Researcher: The binder covers a largely hydrophobic surface between a helix and several strands, edged by acidic loops. The target is a bacterial Activator of Hsp90 ATPase homologue 1/2-like C-terminal domain-containing protein.

The target sequence is: MIDGGRTDRAERFIATSPEEVWAAQTDPDRLVRWLPPDDATMEVLAFDPTPGGAYRLRLTFTETGVGKTQADTDEVHGRFVALDEPTRIVQEVDFVSTDDAYAGTMCMTWDHIAAAGGTKVSVTAKNVPPGIDRAVHEAALASSLAKLAAEVGG

The starting minibinder, with 65 residues, is: MKKLIKKFLKELAEEFAINPLALFALQRKFRKFEKNNDGDSEESKKKLERLMKRFLKKFKEARKQ

Modeller: All structures and effects here come from comparing computed predictions, with nothing measured. The binder's second helix makes most of the contacts, flanked by the first and third.

Researcher: How does p.Lys58Arg, in the binder's third helix, change affinity?

Modeller: It is predicted to raise it. Lysine rests against target Thr62 and Glu63, whereas arginine forms salt bridges with Asp39 and Asp72. Its broad charged group seems suited to spanning two acidic loops. This design becomes the current lead.

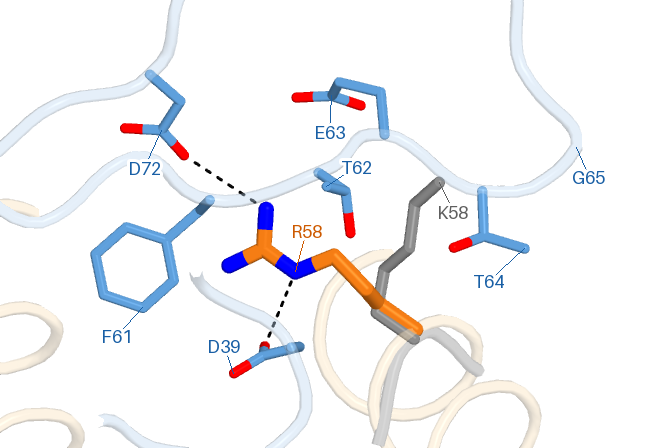
The p.Lys58Arg site, with the old side chain gray, the new one orange, and target residues including Asp39 and Asp72 blue. Each close-up shows one of several predicted models, with close polar atoms joined by dashes; only those that persist from model to model count as bonds in the text.

Researcher: Would p.Ala25Phe/p.Glu61Asn bind more weakly than the current lead, or more strongly?

Modeller: More weakly, by prediction. Binder Phe25 keeps alanine's contacts with target Phe61 and Asp74 and adds Asp72, while binder Asn61 adds a hydrogen bond to the backbone of target Thr64. A bulky ring may fit poorly beside those acids, but either substitution could be responsible.

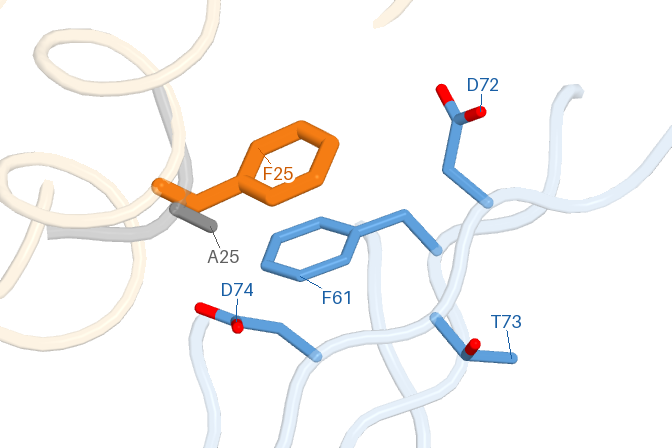
The p.Ala25Phe site beside target Phe61, Asp72 and Asp74.

Researcher: Would p.Pro20Phe be a gain or a loss for binding?

Modeller: A predicted gain. At the start of the second helix, proline reaches only target Ala140 and Leu141. Phenylalanine also meets Leu35, Met108, Trp110 and Ser144, and its backbone hydrogen-bonds to that serine. The ring appears to fill a hydrophobic pocket, and it joins Arg58 in the current lead.

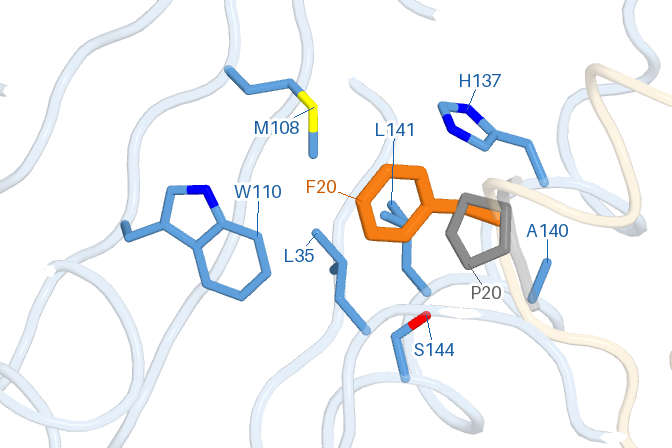
The p.Pro20Phe site among target Leu35, Met108, Trp110 and Leu141.

Researcher: What does p.Leu21Tyr do to affinity?

Modeller: It is expected to lower it sharply. Leucine lies against target Leu35 and Leu59. Tyrosine gives up Leu59, reaches Leu57, Val76 and Val93, and hydrogen-bonds to Tyr55, while binder Asn19 loses target Pro37. Despite its extra contacts, the large ring may unseat its neighbours.

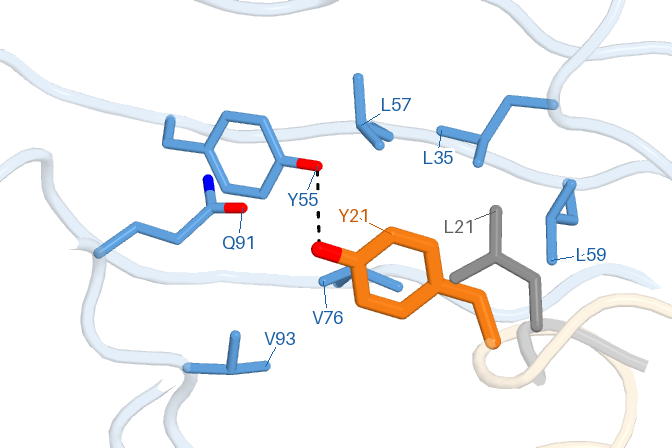
The p.Leu21Tyr site with target Leu35, Tyr55, Leu59 and Val76.

Researcher: Is p.Glu61Asp/p.Ala62Leu a weaker or a stronger binder than the current lead?

Modeller: Weaker, as modelled. Binder position 61 has no consistent target contact before or after. At 62, alanine touches target Asp38 and Asp39, but leucine keeps only Asp39. A larger greasy group may not suit this acidic loop, though its effect isn't isolated.

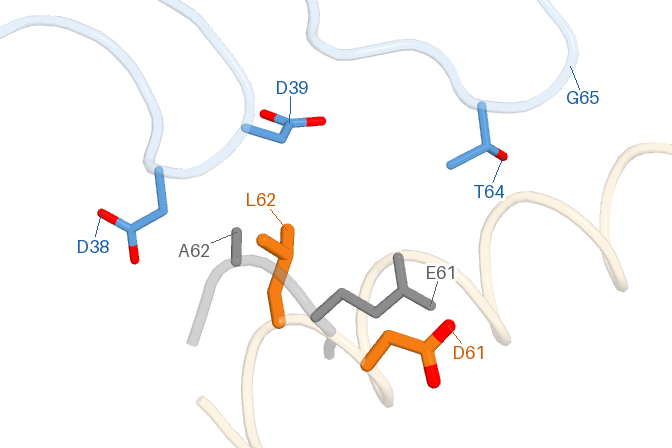
The p.Glu61Asp/p.Ala62Leu sites with target Asp38, Asp39 and Thr64.

Researcher: Would p.Phe20Pro/p.Leu21Ala be a gain or a loss?

Modeller: A large computed loss. Restoring proline surrenders the ring's contacts with target Leu35, Met108, Trp110 and Ser144, and binder Ala21 retains only target Leu59. Shrinking both side chains probably leaves the hydrophobic centre underfilled.

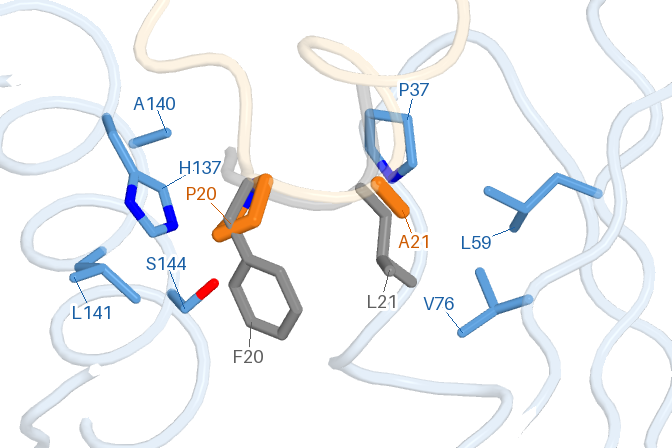
The p.Phe20Pro/p.Leu21Ala sites with target Leu59, Ala140 and Leu141.

Researcher: How does p.Lys10Ile/p.Leu21Ile change affinity?

Modeller: The prediction is a steep drop. Both isoleucines keep the old contacts, with position 10 adding target Ala135 and position 21 adding Val76. However, binder Phe20 loses target Leu35 and Trp110. Branching next to the backbone at 21 might displace that ring, although the substitution at 10 could also contribute.

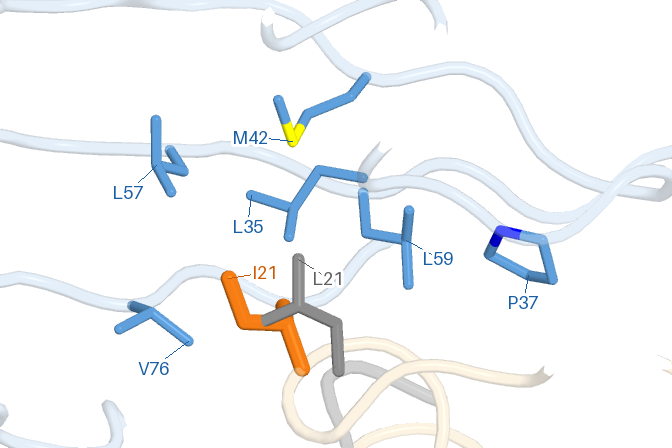
The p.Leu21Ile site among target Leu35, Leu59 and Val76.

Researcher: Would the p.Arg31Phe design bind more weakly or more strongly?

Modeller: More weakly, the prediction says. Farther along the second helix, arginine leans on target Tyr102, while phenylalanine sits against Asp99 instead. A nonpolar ring is plausibly a poor partner for that carboxylate.

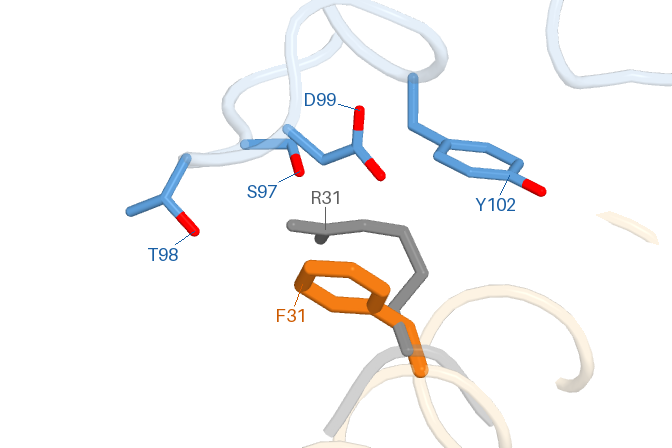
The p.Arg31Phe site near target Asp99 and Tyr102.

Researcher: Is p.Asn19Arg/p.Lys29Arg a gain or a loss?

Modeller: A large predicted loss. Binder Asn19, in the loop before the second helix, hydrogen-bonds to the backbone of target Leu35 and Pro36, and binder Lys29 pairs with target Asp72. With both arginines, the binder cannot be placed reliably, so there are no new contacts to interpret.

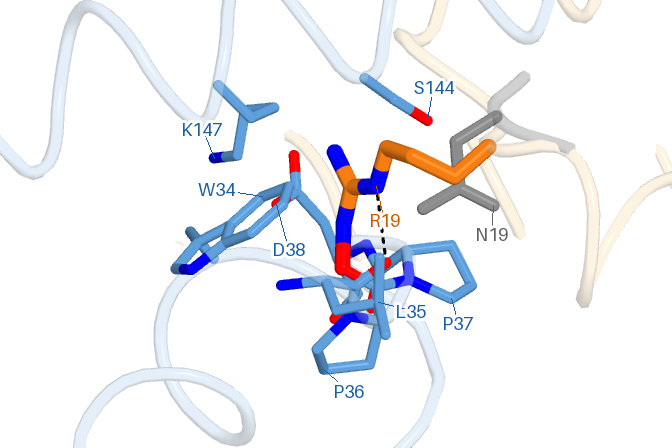
The p.Asn19Arg site with target Leu35, Pro36 and Pro37.

Researcher: How does p.Leu9Gln, in the first helix, affect affinity?

Modeller: It lowers predicted affinity greatly. Leucine only grazes target Val136, whereas glutamine rests on it and hydrogen-bonds to the backbone of Gly131 and Asp133. Meanwhile binder Lys6, Lys10 and Asn19 lose contacts with target Asp133, Val136 and Ser144, respectively. The new bonds may come at the price of shifting the binder.

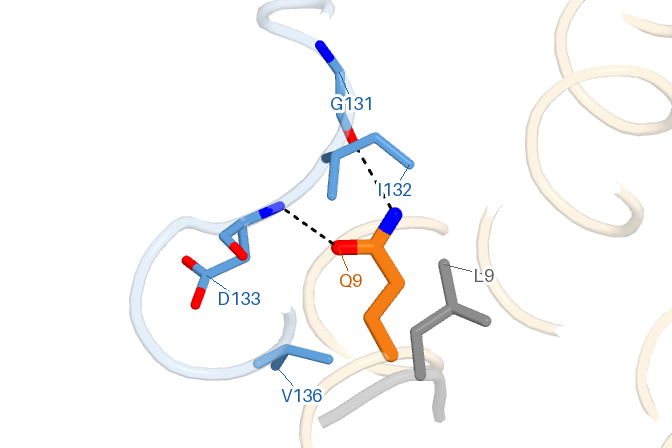
The p.Leu9Gln site beside target Gly131, Asp133 and Val136.

Researcher: Would p.Phe24Tyr/p.Gln27Ile bind more weakly than the current lead, or more strongly?

Modeller: More strongly, as computed. Binder Tyr24 keeps the ring against target Phe95, Met106 and His137, loses Ile132, and adds a hydrogen bond to His137. Binder Ile27 touches target Ile132, as glutamine does, and also Tyr102. Either the polar bond or the added hydrophobic packing could help, and both substitutions enter the current lead.

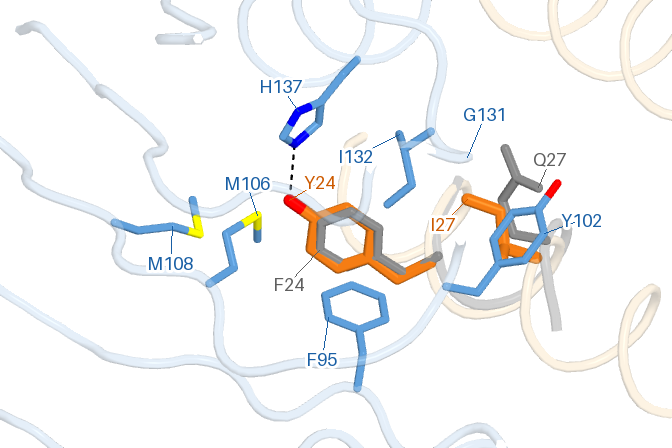
The p.Phe24Tyr/p.Gln27Ile sites among target Phe95, Tyr102, Ile132 and His137.

Researcher: Would p.Asn19Ser be a gain or a loss?

Modeller: A modelled loss. Asparagine's hydrogen bonds to the backbone of target Leu35 and Pro36 disappear, and serine merely brushes the surface, probably because it is too short. Binder Phe20 also loses its backbone hydrogen bond with target Ala140.

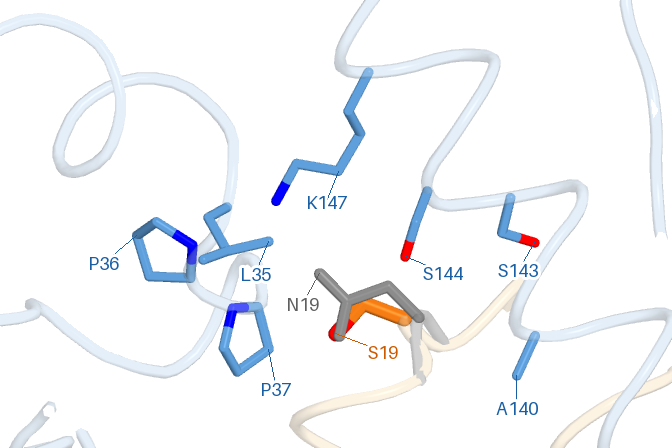
The p.Asn19Ser site with target Leu35, Pro36 and Ser144.

Researcher: What happens to affinity with p.Lys10Tyr?

Modeller: It is predicted to fall. Both side chains lie against target Val136. Elsewhere, binder Tyr24 gains target Ile132 and binder Lys29 loses target Phe61. These contacts don't clearly explain the result.

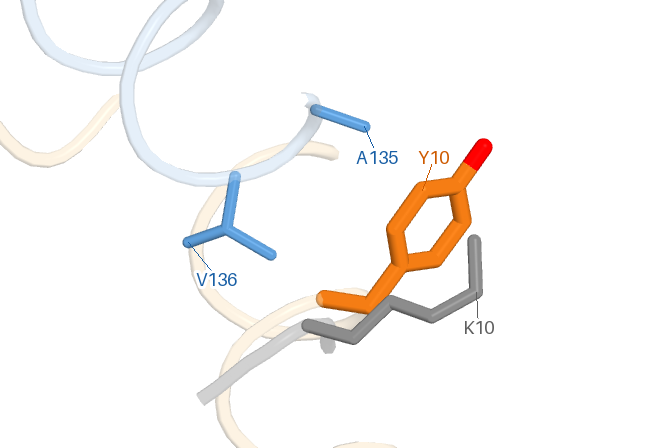
The p.Lys10Tyr site beside target Ala135 and Val136.

Researcher: Would p.Arg31Ala weaken binding or strengthen it?

Modeller: Probably neither, as the predictions are roughly equal. Alanine keeps contact with target Tyr102 but lacks the salt bridge that arginine makes to Asp99 in the current lead. Binder Lys2 pairs with that aspartate instead, perhaps compensating. The current lead stays as it is.

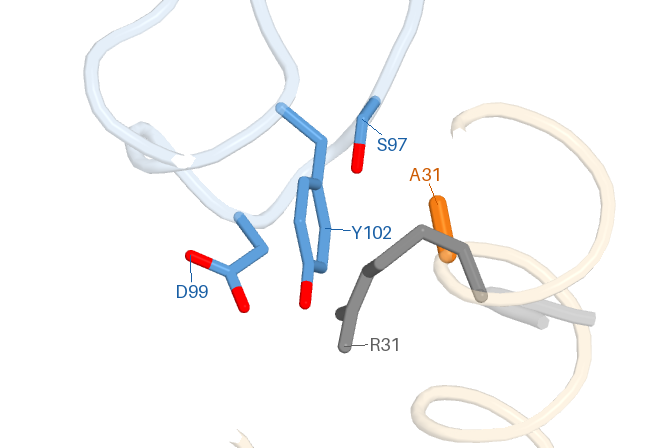
The p.Arg31Ala site near target Ser97, Asp99 and Tyr102.

Researcher: Is p.Asn19Ala/p.Phe59Leu a gain or a loss?

Modeller: An expected loss. Alanine cannot make asparagine's side-chain hydrogen bonds to the target backbone, and binder Leu59 hardly reaches target Asp39, where phenylalanine rests. This agrees with the serine result at 19, though both substitutions may matter.

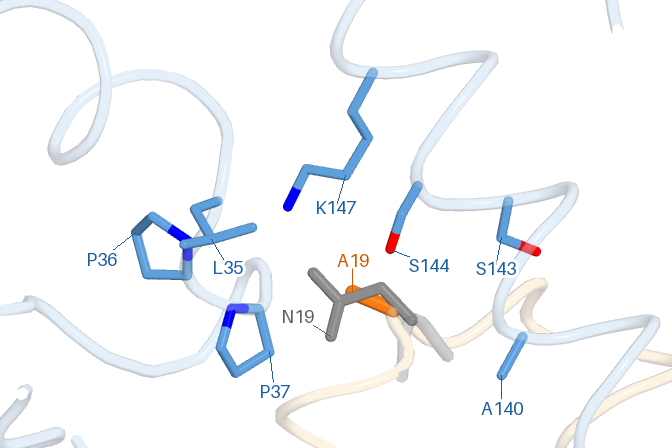
The p.Asn19Ala site with target Leu35, Pro36 and Pro37.

Researcher: How does p.Ala25Arg/p.Arg31Tyr change affinity?

Modeller: Computed affinity falls sharply. Binder Arg25 adds a salt bridge to target Asp72, while binder Tyr31 keeps target Tyr102 but loses the bridge to Asp99. Binder Lys29 also loses target Phe61. As with phenylalanine at 25, crowding is possible, but neither design isolates that position.

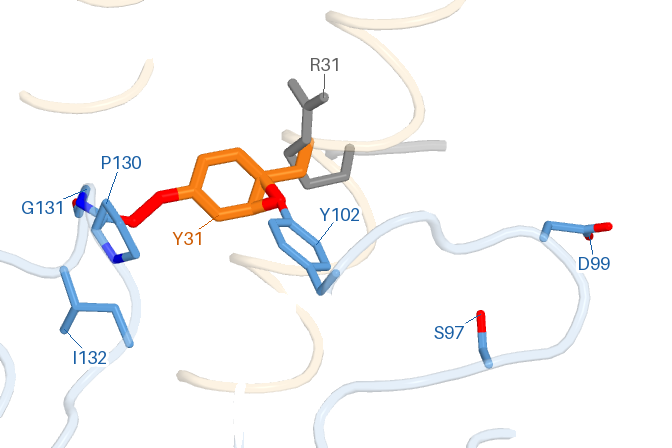
The p.Arg31Tyr site with target Asp99, Tyr102 and Ile132.

Researcher: Would p.Leu21Met/p.Arg31Ser bind more weakly than the current lead, or more strongly?

Modeller: More strongly, by prediction. Methionine keeps target Leu35 and Leu59 and adds Val76. Tyrosine and isoleucine reach Val76 too, so any advantage may lie in methionine's flexible, unbranched shape. Serine stays against target Tyr102 and trades the Asp99 salt bridge for a hydrogen bond to Ser97. Binder Lys2 takes up target Asp99, although binder Glu34 brings a like charge near that acid. The two substitutions share the result, and both are kept.

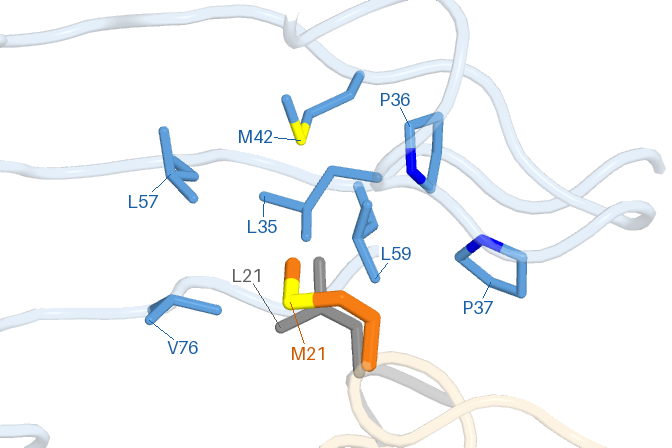
The p.Leu21Met site among target Leu35, Leu59 and Val76.

Researcher: Which design is best overall?

Modeller: The one carrying p.Pro20Phe/p.Leu21Met/p.Phe24Tyr/p.Gln27Ile/p.Arg31Ser/p.Lys58Arg, which is predicted to bind far better than the start, with a confidently modelled interface.

Its sequence is: MKKLIKKFLKELAEEFAINFMALYALIRKFSKFEKNNDGDSEESKKKLERLMKRFLKRFKEARKQ

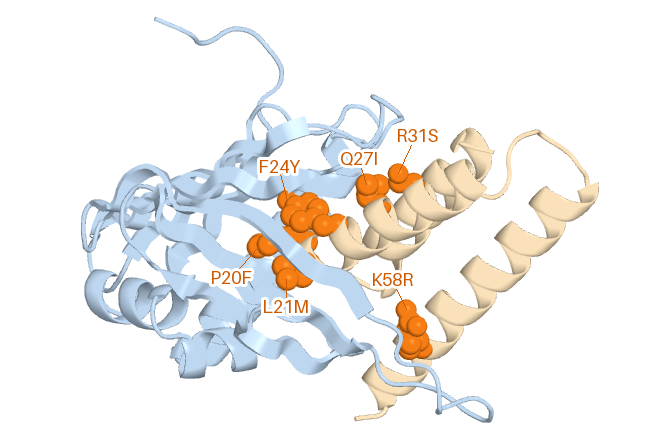
The whole final complex, with the target pale blue, the binder pale orange, and side chains that differ from the start as orange spheres.

Researcher: What does this target want from a binder?

Modeller: The predictions favor a closely fitted hydrophobic face on the second helix. Binder Phe20 fills the pocket by target Leu35, Met108 and Trp110, next to a flexible methionine or a leucine at 21. Binder Tyr24 and Ile27, favored as a pair, cover the patch around target Phe95, Tyr102 and His137.

At the edges, they favor binder Asn19 for bonding to the target backbone and Arg58 for bridging target Asp39 and Asp72. Binder Arg28 and Lys29 also pair with target acids, though neither is varied alone. Position 31 tolerates a small side chain.

They disfavor shortening binder Asn19, glutamine at 9, tyrosine at 10 or 21, and phenylalanine at 31. Isoleucine at 21 and bulk at 25 or 62 also look risky, on the evidence of paired substitutions only. Extra contacts seem to help little when they disturb those made by binder Asn19 and Phe20.